Student: The target is a BolA family transcriptional regulator from Candidatus Woesearchaeota, possibly just one domain of it. The binder is an antibody Fv, with residues numbered sequentially along each chain.
Target: MMELFEKIKTKIESTLCDSFVEVRNERSQHVGHSAGGAHVGIKVIYEGFKDKTIVEQHQMIYRILKDEMKTEIHSLQIETKVN
Starting VH and VL: VH: DVQLQESGPSLVKPSQTLSLTCSVTGDAEVNIFVSWIRKFPGNRLEYMGYVFGPGAYNYNPSLKSRISITRDTSKNQYYLDLNSVTTEDTATYYCANALDPYWGQGTLVTVSA VL: DIVLTQSPATLSVTPGNSVSLSCRASQSVSNSLHWYQQKSHESPRLLIKYNSTRVSGIPSRFRGRGRGTRFRLSINSVETEDFGMYFCQQAGSTPITFGGGTKLEIK

The two are predicted to dock like this:
Amino acid sequence: MMELFEKIKTKIESTLCDSFVEVRNERSQHVGHSAGGAHVGIKVIYEGFKDKTIVEQHQMIYRILKDEMKTEIHSLQIETKVN
Amino acid sequence: DVQLQESGPSLVKPSQTLSLTCSVTGDAEVNIFVSWIRKFPGNRLEYMGYVFGPGAYNYNPSLKSRISITRDTSKNQYYLDLNSVTTEDTATYYCANALDPYWGQGTLVTVSA
Amino acid sequence: DIVLTQSPATLSVTPGNSVSLSCRASQSVSNSLHWYQQKSHESPRLLIKYNSTRVSGIPSRFRGRGRGTRFRLSINSVETEDFGMYFCQQAGSTPITFGGGTKLEIK
């Protein structure tokens, strides 16, 4: 769990230079029927989100985490902001 | 190249769950964001949320306790479930590709006793 | 939530004349302001994305301008097919929100 969260944070920060990334456990907020696996919330603050729609900003993050979404992340919620 | 079509019941009773299907056809790579948007009588539009892949979603906070947007990857279909509806949920419901905002034709759902 | 206020609510125009539709945001939306047209019994159609970029196939008589909190859609020499509803949308912050619309109708 902690190793996964550090992996996610590092991967996003190394791809989005000068970004700020917070990773959190979202298990208690889940309403769906997911059992097991990681329930991850991510907040990313990045100037490169300027002039992009919120869905485009989220797509940038999903692309970075493509492999983790396959096996390690069961549920992902993303919040993005421009500073 | 991508076509979206909403389907589901046109009439739902109060307190029931409104369930709609968005079928995606055409040159559909399975990696699109599907959004649901509704238009109320009086021309007010509300973005309800999106789903991407098997586990990525984002809901409008105004609906968060009642809404579920999901995907059946085997059928290239996307689902909207809205629980505990009232007459105030009467609207035309659209699905759309959020990155390339083509909308379906929309389906009117009336909530009435 | 970011509130988008469109004005006027209704705009009557004789074909051939030009109009300008206003959209004001309660907070800055940067460049993530889009314009949709919706005619009766049709789905909304994206006209202008990112404030000023016309979508492919949209006539050049449609032009978007603005920045920050104040945005306008201009239609030069309105044609009969232009009548209908116009909505602005901000898509830069969650939740995505729409303006209340401007009805463009024949005078």
């Amino acid at each position: 769990m902690m190793e996964l969260f550090e992996k996610i944070k590092t991967k996003i920060e190394s791809t989005l230079c000068d970004s700020f990334v917070e990773v959190r456990n979202e298990r208690s907020q889940h309403v769906g029927h997911s059992a097991g696996g990681a329930h991850v919330g991510i907040k990313v603050i990045y100037e490169g989100f300027k002039d992009k729609t919120i869905v485009e900003q989220h797509q940038m993050i999903y692309r970075i985490l493509k492999d983790e979404m396959k096996t390690e992340i069961h549920s992902l919620q993303i919040e993005t902001k421009v500073n | 190249d991508v076509q979206l079509q909403e389907s589901g019941p046109s009439l739902v009773k109060p307190s029931q769950t409104l369930s709609l299907t968005c079928s995606v056809t055409g040159d559909a790579e399975v990696n699109i964001f599907v959004s649901w948007i509704r238009k109320f009588p009086g021309n007010r539009l509300e973005y309800m949320g999106y789903v991407f892949g098997p586990g990525a979603y984002n809901y409008n906070p105004s609906l968060k306790s009642r809404i579920s947007i999901t995907r059946d990857t085997s059928k290239n279909q996307y689902y909207l479930d809205l629980n505990s509806v009232t007459t105030e949920d009467t609207a035309t419901y659209y699905c759309a590709n959020a990155l390339d905002p083509y909308w379906g034709q929309g389906t009117l759902v009336t909530v009435s006793a | 939530d970011i509130v988008l206020t469109q004005s006027p609510a209704t705009l009557s125009v004789t074909p051939g004349n030009s109009v300008s539709l206003s959209c004001r945001a309660s907070q800055s939306v940067s460049n993530s302001l889009h314009w949709y047209q919706q005619k009766s019994h049709e789905s909304p159609r994206l006209l202008i994305k990112y404030n000023s970029t016309r979508v492919s196939g949209i006539p050049s008589r449609f032009r978007g301008r603005g920045r920050g909190t104040r945005f306008r859609l201009s239609i030069n020499s309105v044609e009969t097919e232009d009548f209908g509803m116009y909505f602005c949308q901000q898509a830069g912050s969650t939740p995505i929100t729409f303006g209340g619309g401007t009805k463009l109708e024949i005078k």
Where does the antibody sit?

Tutor: On a helix, a neighboring strand and a loop. VH Phe33, Tyr50, Phe52 and Leu99 meet the target's helix around Val55, His58, Gln59 and Tyr62. VH Gly55, Tyr57 and Asn58 line up along the target strand at Leu76, Gln77 and Ile78. VL covers the loop from Asp51 to Thr53 and the start of the helix at Ile54. No binding has been measured here: the structures and the outcomes are all computed predictions.

Student: The first step is VH F33V/F52R/Y57L with VL G92L. Phe33 touches target Val55, Gln59 and Tyr62; Phe52 lies against Tyr62; Tyr57 contacts and hydrogen-bonds to Gln77. VL Gly92 only grazes Lys52, Ile54 and Gln57. What happens?

Tutor: The calculation strongly disfavors it, so the start remains the best design so far. The model finds no dependable placement, and new contacts can't be read. A likely factor is the loss of aromatic surface facing the helix, though the edits can't be separated.

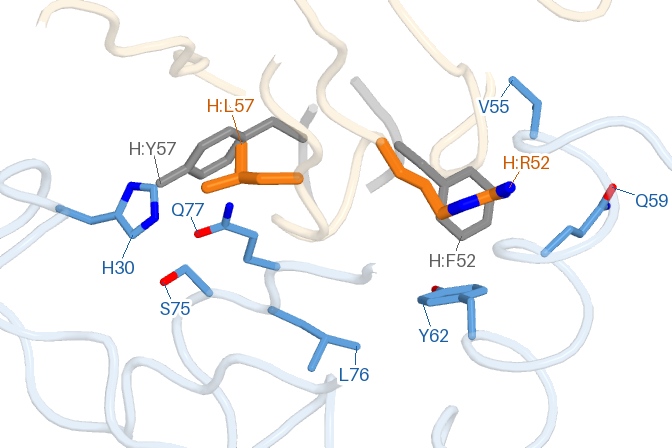
VH Y57L and F52R near target Tyr62, Leu76 and Gln77, with old side chains gray, new ones orange and target residues blue. Only one of the repeated predictions is pictured each time, with dashes for its possible hydrogen bonds; a bond that most other predictions lack is treated as absent in the text.

Student: Next, VL S32N/G92S/S93D. The Ser32 side chain hydrogen-bonds to the backbone of target Lys52, while Gly92 and Ser93 sit lightly near Ile54.

Tutor: This version is expected to be a stronger binder, and all its edits are carried forward. Asn32 keeps the bond to Lys52 and adds contact with Thr53, perhaps because its polar side chain is longer. Ser92 and Asp93 still only brush Ile54, so the contacts don't show what they contribute.

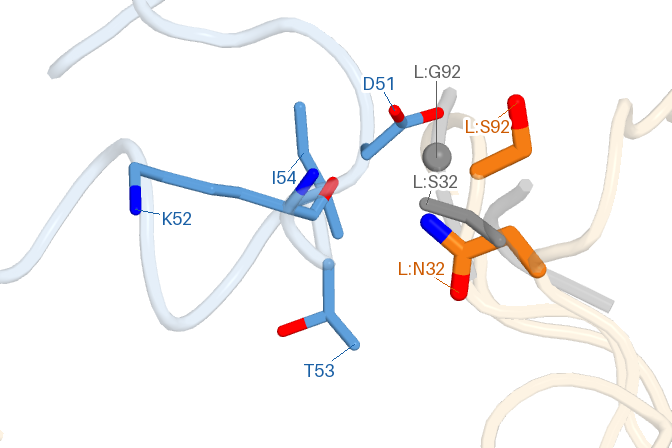
VL S32N and G92S beside target Lys52, Thr53 and Ile54.

Student: Now VH F33L/G53N with VL N31R/I96V. Phe33 touches target Val55 and Gln59, Gly53 is faintly near Tyr62, Asn31 is faintly near Asp51, and Ile96 rests on Ile54.

Tutor: Predicted affinity is lower, and the edits are dropped. Leu33 keeps Val55 but not Gln59. Neither Asn53 nor VL Arg31 holds a stable contact, and VL Val96 merely skims Ile54 and Val55. VH Tyr50 gains contact with Tyr62, but Leu99 loses Val55. The smaller side chain at VL 96 may fill the space by Ile54 less well.

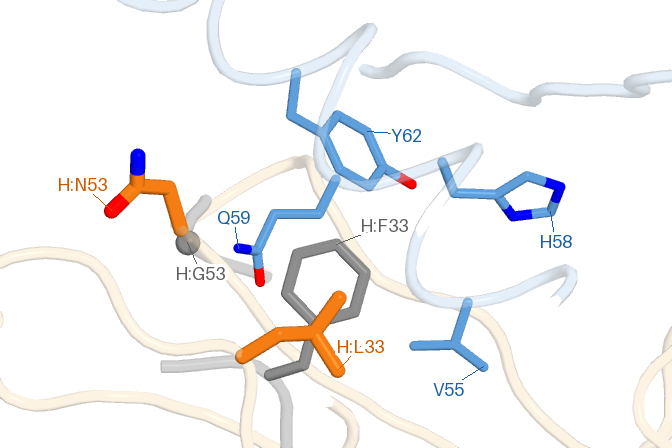
VH F33L and G53N near target Val55, Gln59 and Tyr62.

Student: What about VH G53I with VL A91V? Gly53 is again faintly near target Tyr62. Ala91 touches Thr53 and shares a backbone-to-backbone hydrogen bond with Ile54.

Tutor: The calculation favors the pair, which becomes the best design so far. Ile53 now reaches Met69, a plausible match of nonpolar side chains. Val91 preserves the Ala91 contacts. Elsewhere, VH Tyr50 contacts and hydrogen-bonds to Tyr62, while Tyr57 loses its contact with Gln77.

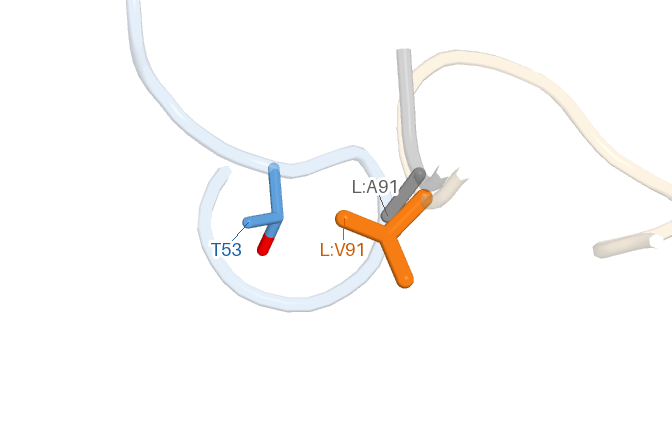
VL A91V beside target Thr53.

Student: The following step is VH G55E/Y57F. Gly55 has a backbone-to-backbone hydrogen bond with target Leu76, and Tyr57 touches Ser75.

Tutor: It is expected to be a much weaker binder, so neither edit stays. Glu55 retains the backbone bond, and Phe57 even spreads over His30, Ser75, Leu76 and Gln77. However, the antibody shifts, and VH Phe33 and Tyr50 lose Tyr62. The local contacts alone don't explain so large a drop.

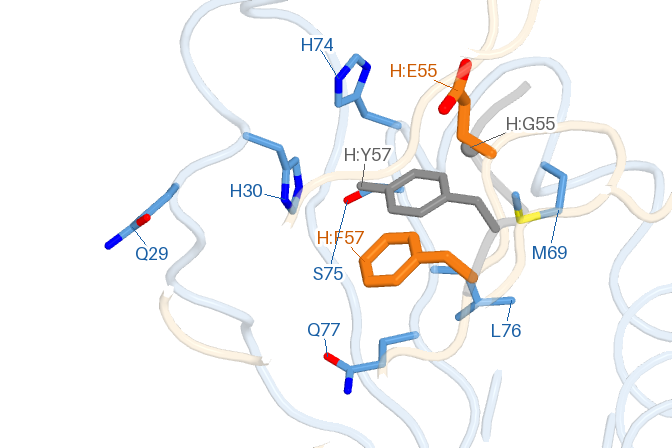
VH Y57F and G55E near target His30, Ser75, Leu76 and Gln77.

Student: Then VH Y50S/F52Y/A56T with VL S92F. Tyr50 touches target Val55 and Tyr62 and hydrogen-bonds to His58 and Tyr62. Phe52 and Ala56 both meet Tyr62, and VL Ser92 skims Ile54.

Tutor: Predicted affinity is far lower, and the best design so far stands. No reliable arrangement emerges. Serine lacks the ring that Tyr50 lays against the helix, which may be part of the problem, but the other edits may matter too.

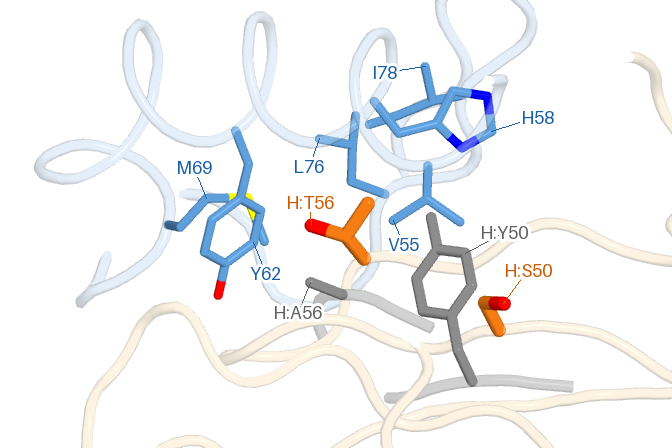
VH A56T and Y50S near target Val55, His58 and Tyr62.

Student: VH F52Y comes back, this time with VL Y50E. Phe52 rests on target Tyr62; VL Tyr50 touches Thr53 and hydrogen-bonds to Glu56.

Tutor: This one is favored by the calculation, and both edits are kept. VH Tyr52 still lies on Tyr62. VL Glu50 still touches Thr53, but it gives up the hydrogen bond and brings a like charge close to Glu56. The contacts don't account for the gain.

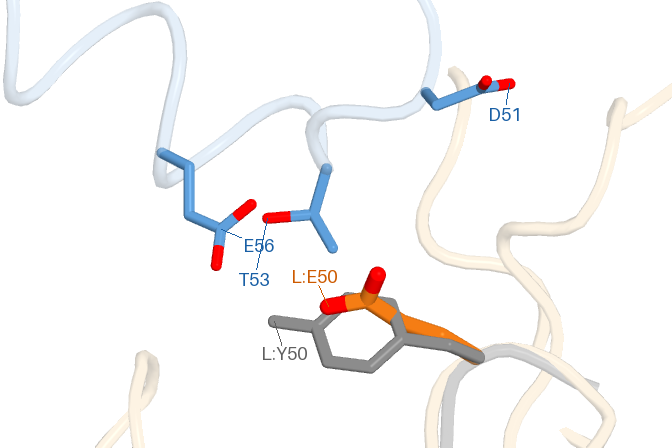
VL Y50E near target Thr53 and Glu56.

Student: Next is VH Y50R/G55R. Tyr50 still spans target Val55, His58 and Tyr62, and Gly55 keeps its backbone bond with Leu76.

Tutor: It is expected to be a weaker binder, and the edits are set aside. Arg55 gains plenty: its side chain hydrogen-bonds to the backbone of Met69 and Ile73 and touches Met69 and His74. Arg50, though, only skims Ile54 and Val55. Tyr52 takes over at Val55 and His58 as the antibody shifts, while Ile53 loses Met69. The missing ring at position 50 may outweigh the new contacts.

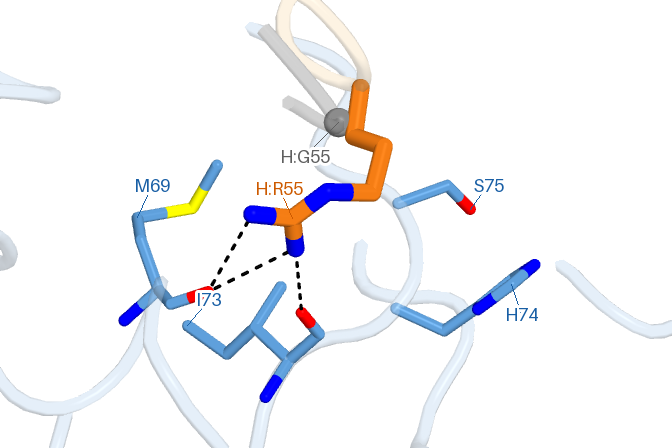
VH G55R near target Met69, Ile73 and His74.

Student: And Y50R with Y57L, both in VH? Tyr50 has the same contacts as before, and Tyr57 touches target Ser75 and Gln77.

Tutor: The calculation disfavors it by a wide margin, so nothing carries over. Arg50 again only grazes Ile54 and Val55. Leu57 touches Gln77 and forms backbone-to-backbone bonds with Leu76 and Ile78, yet Phe33, Ile53 and Leu99 all lose helix contacts. Losing the tyrosine ring at position 50 is again a reasonable suspect.

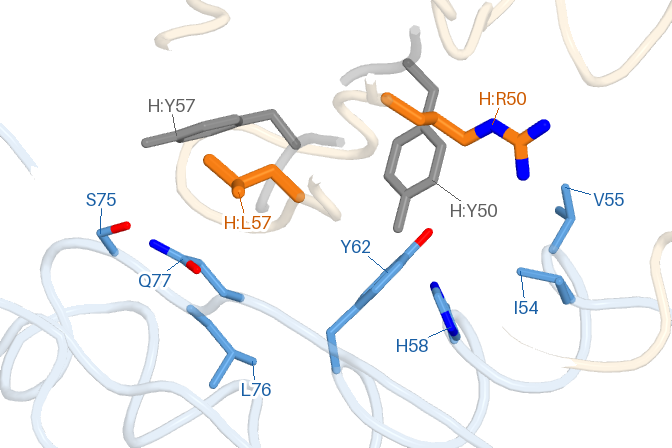
VH Y57L and Y50R near target Val55, His58, Tyr62 and Gln77.

Student: Now VH A56D with VL V91S. Ala56 touches target Tyr62; Val91 touches Thr53 and shares the backbone bond with Ile54.

Tutor: Predicted affinity falls sharply, and both edits are rejected. The model gives no trustworthy contacts. A charged Asp56 may suit this partly nonpolar surface poorly, but the VL edit could share the blame.

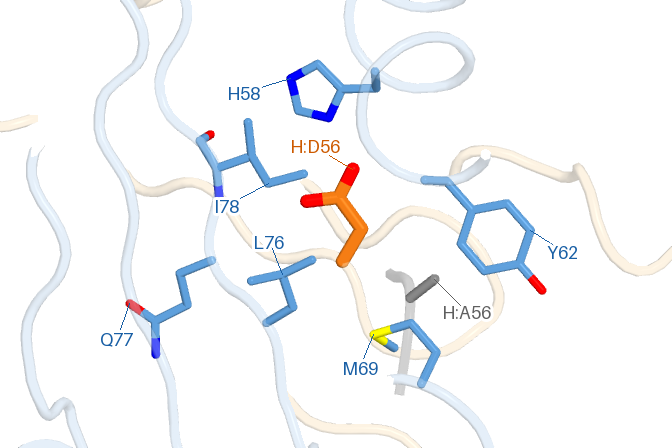
VH A56D near target Tyr62, Leu76 and Ile78.

Student: What of VH Y52E/G55A? Tyr52 lies on target Tyr62, and Gly55 bonds backbone-to-backbone with Leu76.

Tutor: A much weaker binder is expected, and the best design so far is unchanged. The placement is again unreliable. Glu52 has no aromatic ring to set against Tyr62, which may hurt; the effect of Ala55 can't be isolated.

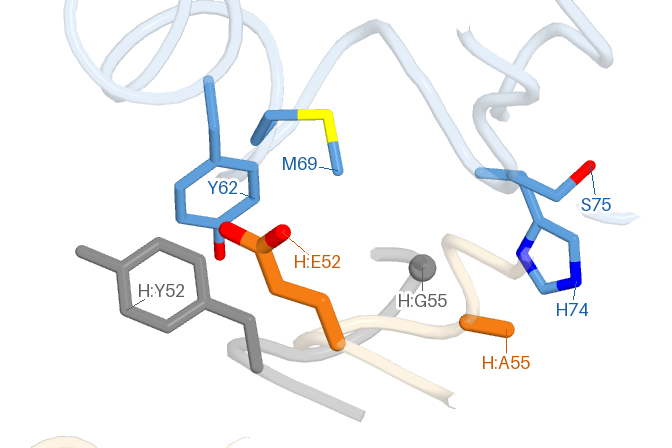
VH G55A and Y52E near target Tyr62, His74 and Ser75.

Student: Then VH P54D/G55N/A56V/A98L. Pro54 is lightly near target Met69, Gly55 has its backbone bond with Leu76, Ala56 touches Tyr62, and Ala98 is lightly near Val55.

Tutor: Predicted affinity is higher, and all these edits are carried forward. Asp54 contacts and hydrogen-bonds to Tyr62. Asn55 keeps the backbone bond, touches Ser75, and its side chain bonds to the backbone of His74. Val56 covers Tyr62, Leu76 and Ile78, while Leu98 still only grazes Val55. The added polar and nonpolar contacts plausibly help together, but no single edit earns the credit.

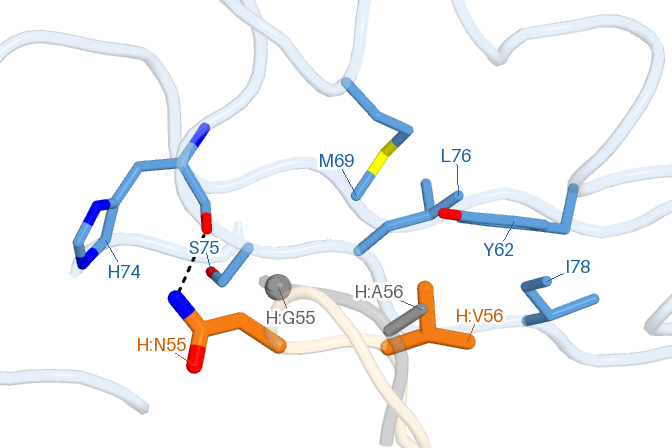
VH G55N and A56V near target Tyr62, His74, Leu76 and Ile78.

Student: The next step is VH I53F/N58D with VL S30T/I96A. Ile53 touches target Tyr62, and the Asn58 side chain bonds to the backbone of Ile78. VL Ser30 touches Lys50 and Asp51 and bonds to the backbone of Asp51; Ile96 rests on Ile54.

Tutor: The calculation disfavors it heavily, so the edits are discarded. Phe53 and VL Thr30 keep the old contacts, but VL Ala96 only brushes Ile54. Asp58 trades the backbone bond for one to Gln77 and sits near the like-charged Glu79. That repulsion may contribute.

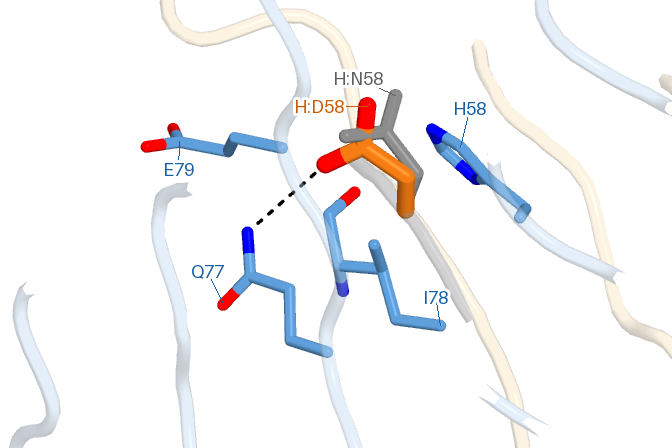
VH N58D near target Gln77, Ile78 and Glu79.

Student: How about VH Y50Q/D54E/V56I with VL V91Y? Tyr50 contacts and hydrogen-bonds to target His58, and Asp54 does the same with Tyr62. Val56 covers Tyr62, Leu76 and Ile78; VL Val91 touches Thr53 and bonds with the backbone of Ile54.

Tutor: It is expected to bind far more weakly, and no edit survives. With no dependable placement, the cause stays open. Gln50 does lack the tyrosine ring, a loss shared by every replacement tried there.

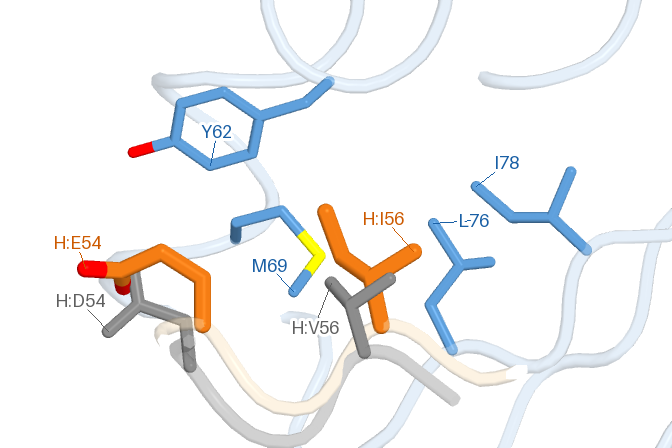
VH V56I and D54E near target Tyr62, Leu76 and Ile78.

Student: Next, VH F33W/Y52F/Y57E. Phe33 touches target Val55 and Gln59, and Tyr52 touches Tyr62. Tyr57 covers His30, Leu76 and Gln77, with backbone-to-backbone bonds to Leu76 and Ile78.

Tutor: Predicted affinity is lower, and the earlier residues stay. Trp33 adds His58, but Phe52 loses steady contact. Glu57 keeps the backbone bonds and hydrogen-bonds to Gln77, yet gives up His30 and Leu76. VH Lys64 gains a salt bridge with Glu79. Charged Glu57 may be a poorer partner for nonpolar Leu76.

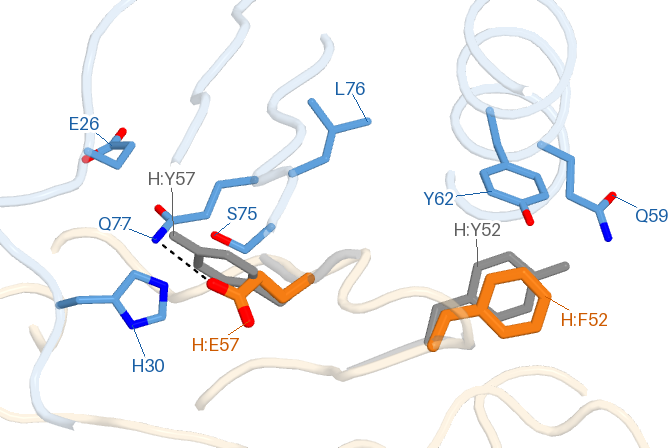
VH Y57E and Y52F near target His30, Tyr62, Leu76 and Gln77.

Student: Then VH D54H with VL N31K. Asp54 contacts and hydrogen-bonds to target Tyr62; VL Asn31 is lightly near Asp51.

Tutor: The calculation sees essentially no change, so the edits aren't adopted. His54 reproduces both interactions with Tyr62. VL Lys31 settles against Asp51, a sensible pairing of opposite charges, but without a predicted gain overall.

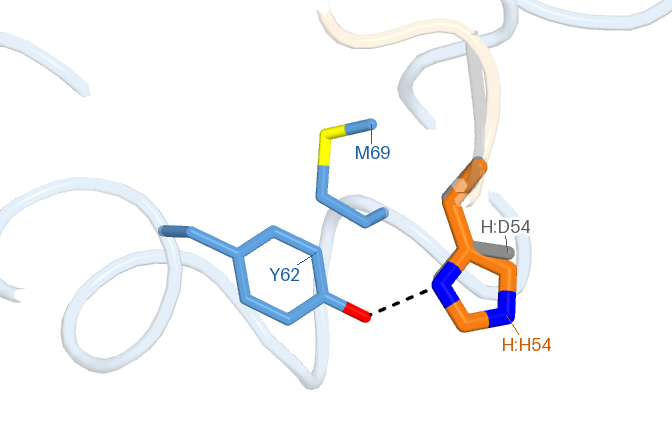
VH D54H near target Tyr62 and Met69.

Student: And VH F33M/L99V? Phe33 touches target Val55 and Gln59, and Leu99 skims Val55.

Tutor: Predicted affinity is practically level, and the best design so far is retained. Met33 keeps Val55 but loses Gln59; Val99 grazes both. Nonpolar side chains replace nonpolar ones, which may explain the tolerance.

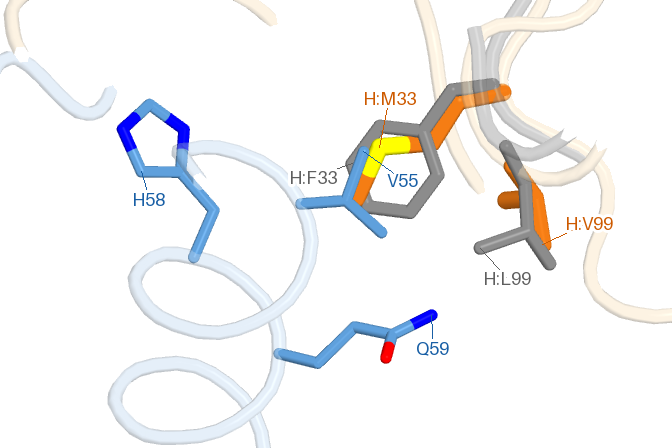
VH F33M and L99V near target Val55 and Gln59.

Student: Which design finishes on top?

Tutor: The one carrying the P54D/G55N/A56V/A98L edits and everything kept before them. It is predicted to bind far more strongly than the start.
Final VH and VL: VH: DVQLQESGPSLVKPSQTLSLTCSVTGDAEVNIFVSWIRKFPGNRLEYMGYVYIDNVYNYNPSLKSRISITRDTSKNQYYLDLNSVTTEDTATYYCANLLDPYWGQGTLVTVSA VL: DIVLTQSPATLSVTPGNSVSLSCRASQSVSNNLHWYQQKSHESPRLLIKENSTRVSGIPSRFRGRGRGTRFRLSINSVETEDFGMYFCQQVSDTPITFGGGTKLEIK

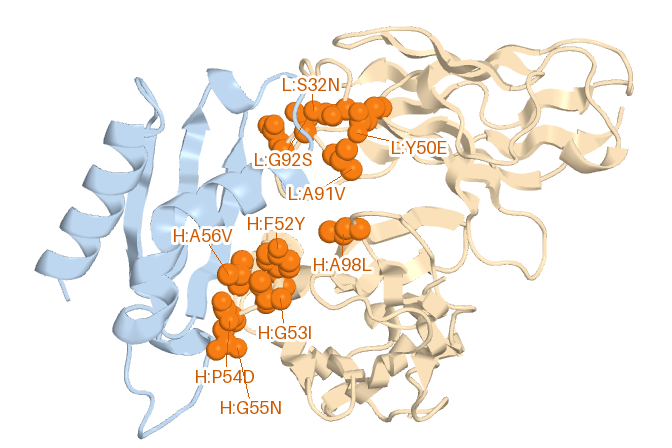
The whole final complex, with the target pale blue, the binder pale orange and side chains that differ from the start as orange spheres.

Student: So what does this target want from a binder?

Tutor: Every step combines edits, so these are leanings in the predictions, not isolated effects.

Against the target's helix, they favor a tyrosine at VH 50, next to His58; Ser, Arg and Gln all appear in disfavored steps. VH 52 suits an aromatic residue facing Tyr62, with Arg and Glu best avoided. VH 33 wants a sizeable nonpolar side chain at Val55: Phe stays, and Met looks tolerable.

Along VH 53 to 56, the favored set is Ile, Asp, Asn and Val, joining Tyr62 to the strand. His54 also seems acceptable. Asp56 and Glu55 come with large predicted losses, and even the modest changes V56I and D54E sit in a poor combination.

At the strand, keep VH Tyr57 across His30, Leu76 and Gln77, and Asn58 bonding to the backbone of Ile78. Avoid a negative charge at 58, close to Glu79.

For VL, the predictions favor Asn32 at Lys52 and Thr53, Val91 at Thr53, and Ile96 on Ile54; trimming Ile96 accompanies losses. Glu50 belongs to a favored step despite its nearness to Glu56, so treat it as an unexplained preference.